# Nanobody mutations against ribonuclease VapC

The target was ribonuclease VapC from Verrucomicrobiota.

Target sequence: MIGCLLDTGPLVTLLDRAEPEHASVSNFLSHFQGYRLLTTGAVITEAFHFLSDVREGPERLVSFLAESATEVYDAFGPAALSTAARLMAKYADRPMDFADATLVWLAEQTGTDRVLTLDRRGFRAYRFGRSRRFHLVLDA

Starting nanobody, numbered sequentially along the chain: QVQLQESGGGLVQAGGSLRLSCAASGNISIPFFMGWYRQAPGKEREFVAAISYDGITNYADSVKGRFTISRDNAKNTVYLQMNSLKPEDTAVYYCASILGGYWGQGTQVTVSS

The predicted pose of the binder on its target:
């Protein structure tokens, strides 16, 4: 299976019917075969925050993670935090938020270059490893 | 954890109709995405249709306008209404829980000319 990093935007958009891109994200995920989803604790924390006011939002988030078997990586250790701080300084002009920084860290840890994100401006600019580019799976 | 059981396949003449059903059991959560795939002899399995929990549907171009996917969340069942069938639709049809990666055993659909 091919790894794909999961950002907060698509996750919240799938789980909140009121989001403008709900149908397009749902349509993409309806073809999501042969991929495994990877994300970080920071992304999950942010998703819970945004879904706290959505009807059954937290429960649906837990159900989605279980059904999709999404791998959640702990990005709160000292090395990950140091890397995130350096990345946020490097991309301060975007700006890069912490959750995005932890996804770039996860790309480094796993070699995963595919990302499911709605932050096109950010992820088109971010690099990891030896100046590797992200492949934004929603850009097809 | 999730078991998928297809039914409704069979032999039908071109221009005819069939309705496939897929009942999901084992897990009390309603799958976010259910779908149908098909595999003809000597070909790769191909996407046919999908439906989200919220009713968003998507179809392969080859079946658009002829096939309709629907679901009954209370019964945890998904349906594929197949109209205006063509010999090219002959295949084993598989129900899938798309995110969960679960597949049914398949049901044969044969469209004679």

All structures and binding outcomes here were predicted, and none was measured.

## Round 1

For the variant with binder Phe33 to Arg, Ile56 to Trp and Ile98 to Ser, binding probably deteriorated sharply. Phe33, in CDR1, had rested against target Leu14, Ser26, Leu29 and Ser30, while the isoleucines had met target Ala23 and Ser30. No reliable complex emerged, possibly because a charge now faced the target's leucines.

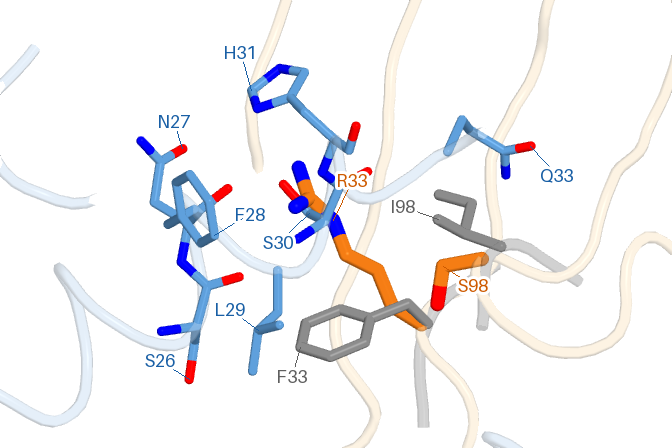
Binder Phe33 to Arg and Ile98 to Ser, overlaid on the earlier pose near target Ser26, Leu29 and Ser30, with old side chains gray, new ones orange and target residues blue. These views use one predicted model apiece and draw its polar contacts as dashes; only those that persist from model to model count as bonds in the text.

## Round 2

Binder Ser29 to Gln, Phe33 to Gln and Asn58 to Tyr seemed to diminish predicted affinity greatly. The variant could not be placed with confidence. It lacked both the nonpolar ring at 33 and the amide that had hydrogen-bonded to target Asn27 and His31, and either loss could have mattered.

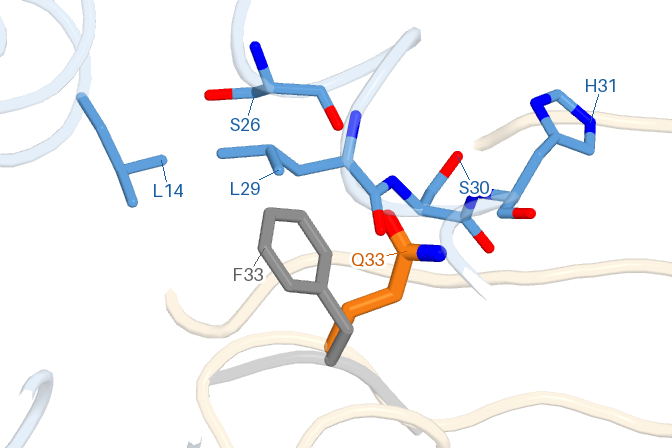
Binder Phe33 to Gln, overlaid on the earlier pose near target Leu14, Ser26 and Leu29.

## Round 3

Grafting Phe33 to His, Asp54 to Glu and Leu99 to Phe onto the starting binder loosened its predicted grip severely. Asp54 had formed a salt bridge with target Arg17, and Leu99 had nestled against target Phe32 and Phe64. Larger residues may have fitted these sites poorly, but the binding mode was too uncertain to tell.

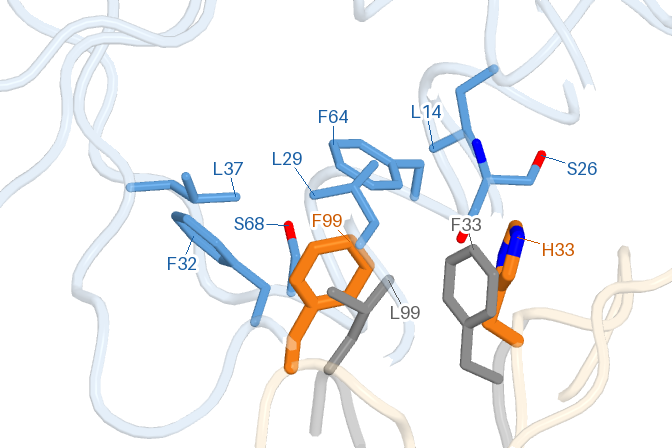
Binder Leu99 to Phe and Phe33 to His, with target Leu14, Leu29, Phe32 and Phe64.

## Round 4

With binder Pro31 to Phe alone, binding probably improved, and the mutation was kept. Proline had only grazed target Glu67, whereas the phenyl ring lay against it. Binder Ile28 gained contact with target Ala66 and Glu67, and binder Ser29 hydrogen-bonded to target Glu59, although binder Phe32 and Leu99 each lost a contact. Removing the rigid proline may have let CDR1 settle along this helix.

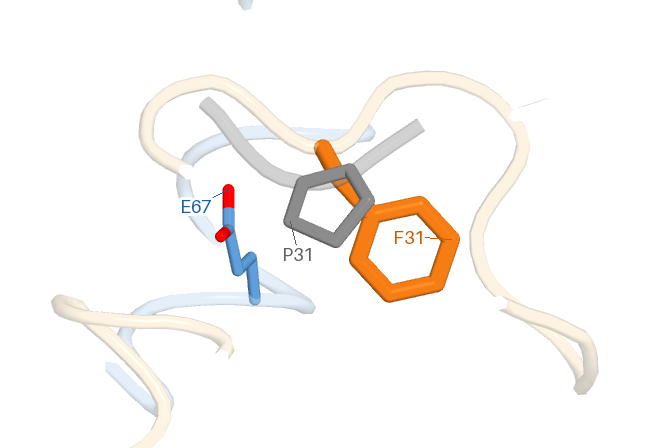
Binder Pro31 to Phe beside target Glu67.

## Round 5

Binder Phe32 to Met, Phe33 to Leu and Ile98 to Leu appeared to cut modelled affinity steeply. Met32 kept target Arg60 but lost the ring's packing with Leu15, Ser63 and Phe64. Leu33 reached only target Leu29, while Leu98 still met target Ser30. Giving up two adjacent rings may have left too little nonpolar surface covered.

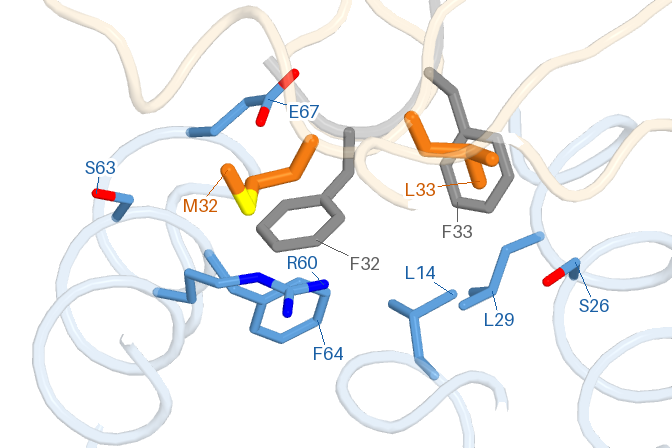
Binder Phe32 to Met and Phe33 to Leu, with target Leu14, Leu29, Arg60 and Phe64.

## Round 6

Adding Ile30 to Thr, Phe32 to Tyr and Tyr102 to Arg to the best design so far weakened its predicted hold. Thr30 gave up close packing along target Glu59, Arg60 and Ser63. Tyr32 hydrogen-bonded to the backbone of target Leu14 but lost Arg60, Ser63 and Phe64, while binder position 102 stayed peripheral. The new bond apparently did not repay the lost helix contacts.

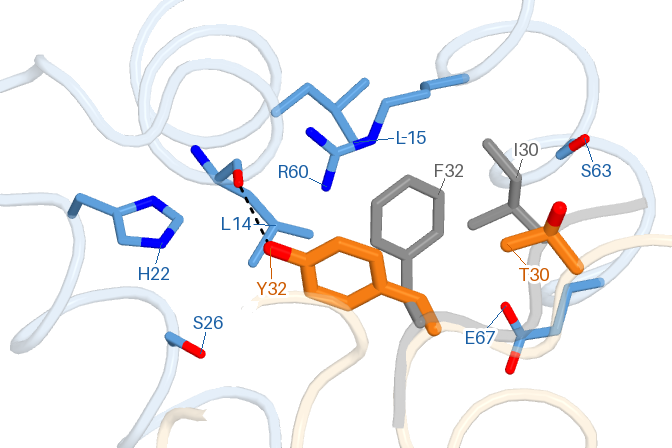
Binder Phe32 to Tyr and Ile30 to Thr, with target Leu14, Leu15, Arg60 and Ser63.

## Round 7

For binder Phe32 to Tyr, Tyr53 to Val and Ile56 to Gln, binding probably became much weaker. Tyr32 again traded helix packing for a bond to target Leu14. Val53 scarcely reached target Arg60, where the tyrosine had rested, and Gln56 hydrogen-bonded to target Ser26. Polar bonds again seemed a poor substitute for packing.

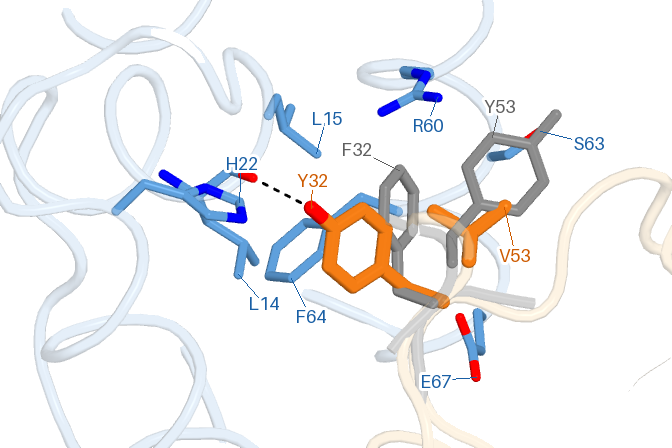
Binder Phe32 to Tyr and Tyr53 to Val, with target Leu14, Arg60 and Phe64.

## Round 8

Binder Phe31 to Arg, Asn58 to His and Leu99 to Lys seemed to reduce computed affinity drastically. No dependable pose remained. Leu99, in CDR3, had lain against target Phe64, Glu67 and Ser68, where burying a lysine could be costly. Losing the hydrogen bonds from Asn58 to target Asn27 and Ser30 may also have hurt.

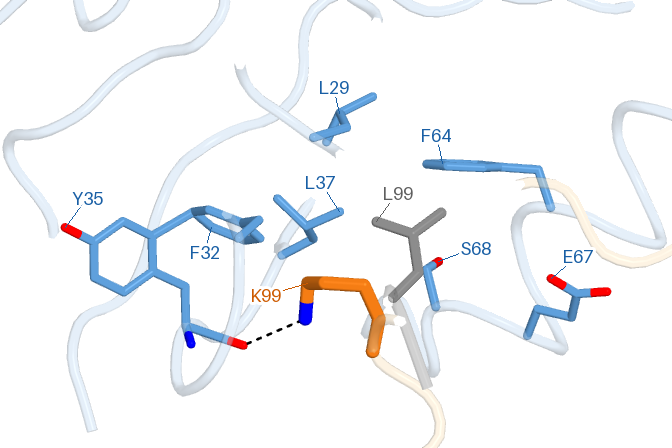
Binder Leu99 to Lys, with target Phe32, Phe64, Glu67 and Ser68.

## Round 9

Introducing Phe32 to Leu and Ile98 to Ala into the best design so far greatly loosened its modelled grip. Leu32 retained target Leu15 and Phe64 but lost Arg60 and Ser63, and Ala98 only brushed target Ser30. Binder Phe31 and Asp54 also shed contacts. Both side chains had shrunk, and their effects could not be separated.

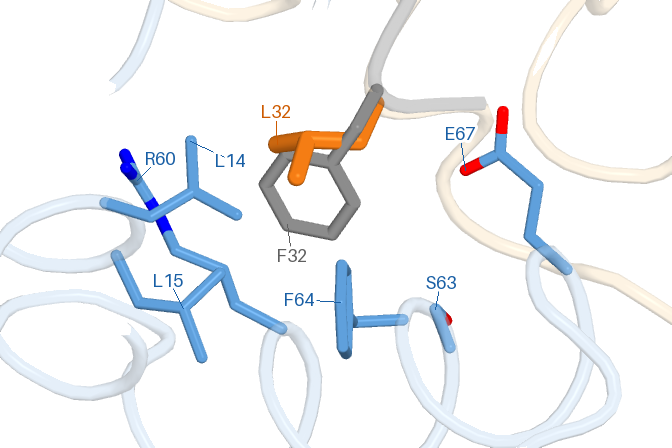
Binder Phe32 to Leu, with target Leu15, Arg60, Ser63 and Phe64.

## Round 10

With binder Ser29 to Arg and Phe33 to Leu, binding probably improved, and both were carried forward. Arg29 replaced hydrogen bonds to target Glu59 and Ser63 with salt bridges to Glu56 and Glu59. Leu33 again touched only target Leu29. Charge pairing with the acidic patch plausibly outweighed the reduced packing, though neither mutation was tested alone.

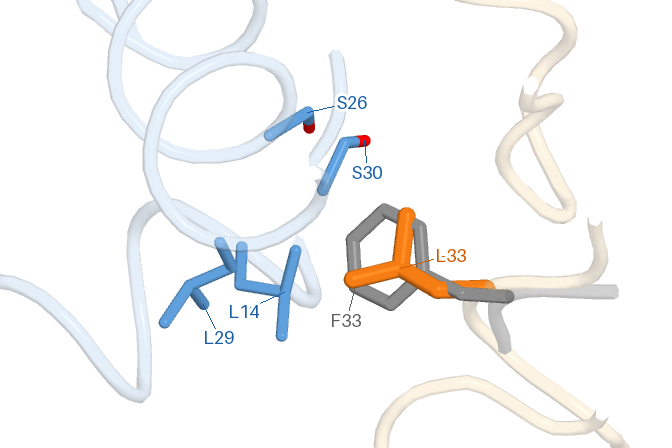
Binder Phe33 to Leu, with target Leu14, Ser26, Leu29 and Ser30.

## Round 11

Binder Ile28 to Leu, Phe32 to Leu and Ser52 to Asn seemed to enhance predicted affinity, and all three were kept. Serine had hardly reached target Ser26, but the longer Asn52 hydrogen-bonded to both it and His22. Leu28 preserved contact with target Ala66 and Glu67, and Leu32 met target Leu15, Arg60 and Phe64. Binder Tyr53 gained a bond to target Glu56, while binder Phe31 eased off target Glu67. Leucine at 32 was thus acceptable here, suggesting that round 9 had suffered from Ala98 or the different background.

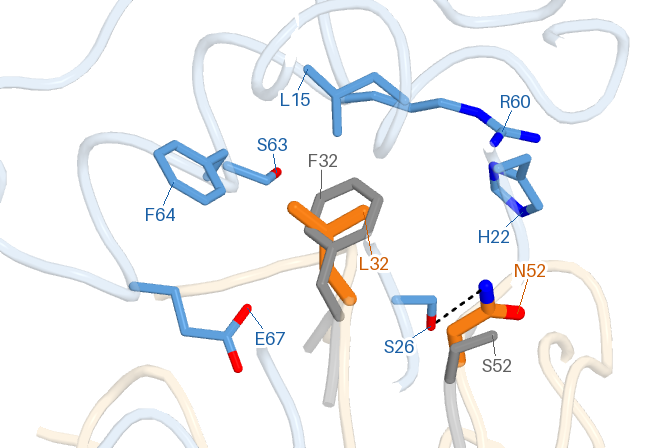
Binder Phe32 to Leu and Ser52 to Asn, with target Leu15, His22, Ser26 and Phe64.

## Round 12

Grafting Leu28 to Tyr and Ile56 to Trp onto the best design so far loosened its expected grip. Tyr28 added target Ser63, and Trp56 left target His22 to spread over Ala23, Ser26, Asn27 and Ser30. Binder Ile30, Phe47 and Asn58 each lost packing, so the bulky rings may have displaced their neighbours.

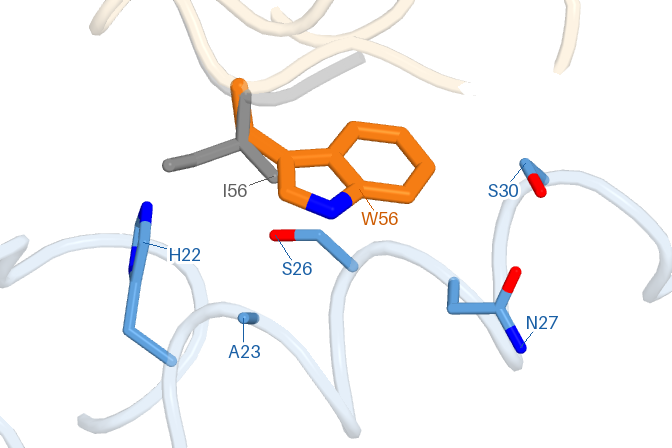
Binder Ile56 to Trp, with target His22, Ala23, Ser26, Asn27 and Ser30.

## Round 13

For binder Phe31 to Asn and Asn58 to Pro, binding probably deteriorated severely. No trustworthy arrangement was found. Phe31 had by then only skimmed target Glu67, whereas Asn58 had touched target Asn27 and hydrogen-bonded to His31. Proline offered no equivalent amide and might have distorted the backbone, though the mutation at 31 could also have unsettled CDR1.

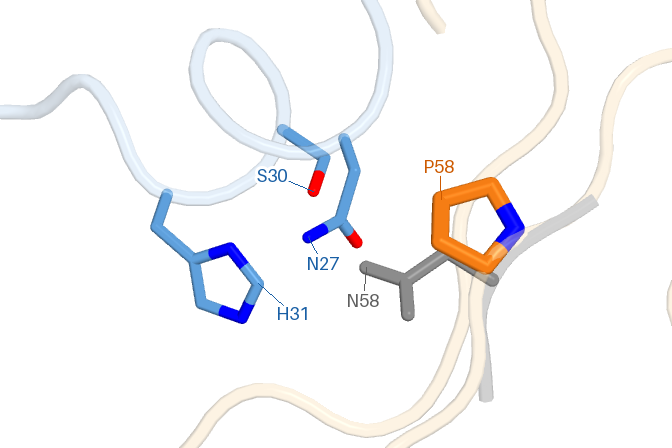
Binder Asn58 to Pro, with target Asn27, Ser30 and His31.

## Round 14

Binder Asp54 to Ile alone seemed to diminish predicted affinity greatly. This CDR2 aspartate had sat against target Arg17 and formed a salt bridge with Arg60. With isoleucine the pose became uncertain, most likely because nothing there balanced the two positive charges.

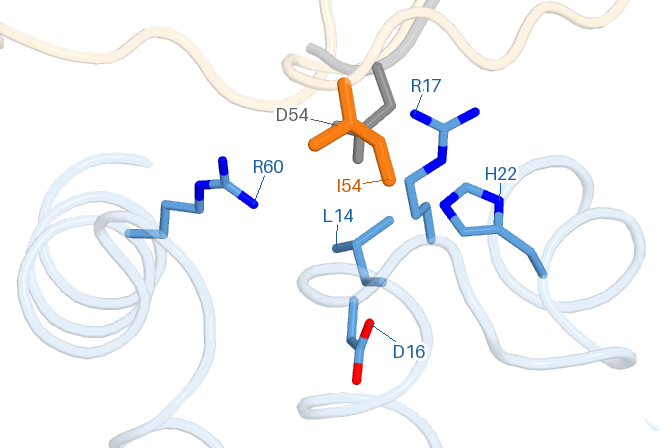
Binder Asp54 to Ile, with target Arg17, His22 and Arg60.

## Round 15

Placing Leu28 to Asn in the best design so far left its predicted grip about unchanged, and the mutation was not adopted. Leucine had leaned on target Ala66 and Glu67, which asparagine only grazed. Binder Leu32 gained packing with target Glu67 as binder Ser97 lost its hydrogen bond there. Close contact at position 28 appeared dispensable.

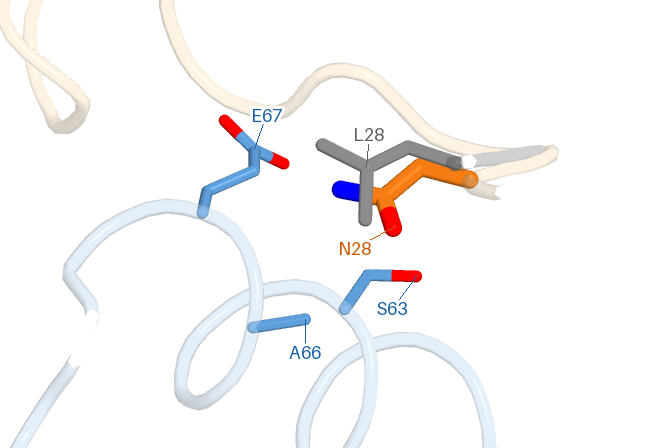
Binder Leu28 to Asn, with target Ser63, Ala66 and Glu67.

## What the predictions favored

The best design came from round 11 and was predicted to bind far better than the start. It carried Ile28 to Leu, Ser29 to Arg, Pro31 to Phe, Phe32 to Leu, Phe33 to Leu and Ser52 to Asn.

Final sequence: QVQLQESGGGLVQAGGSLRLSCAASGNLRIFLLMGWYRQAPGKEREFVAAINYDGITNYADSVKGRFTISRDNAKNTVYLQMNSLKPEDTAVYYCASILGGYWGQGTQVTVSS

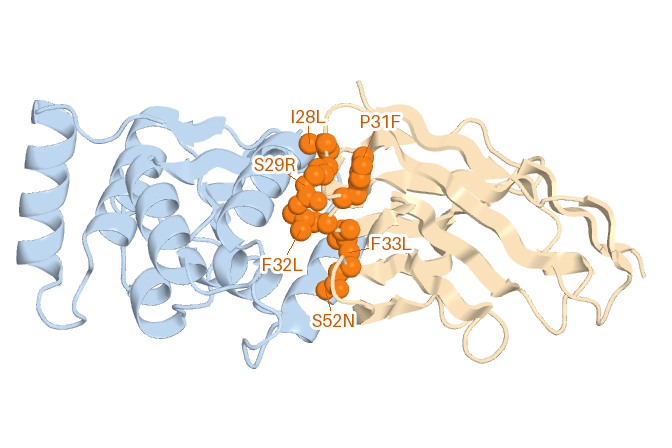
The final complex, with the target pale blue, the binder pale orange and the mutated side chains as orange spheres.

The predictions favored nonpolar binder residues at 30, 32, 33, 98 and 99, covering the target helices around Leu15, Leu29 and Phe64. Around these they favored matched polar groups: Asp54 by target Arg17 and Arg60, Arg29 by target Glu56 and Glu59, and asparagines at 52 and 58 bonding to target His22, Ser26 and His31. Single mutations supported aspartate over isoleucine at 54, phenylalanine over proline at 31, and some freedom at 28. The other preferences were inferred from combinations.

The predictions disfavored losing the acid at binder position 54, along with combinations containing polar or charged residues at 33, tyrosine at 32, tryptophan at 56, small residues at 98, or replacements for Asn58 or Leu99.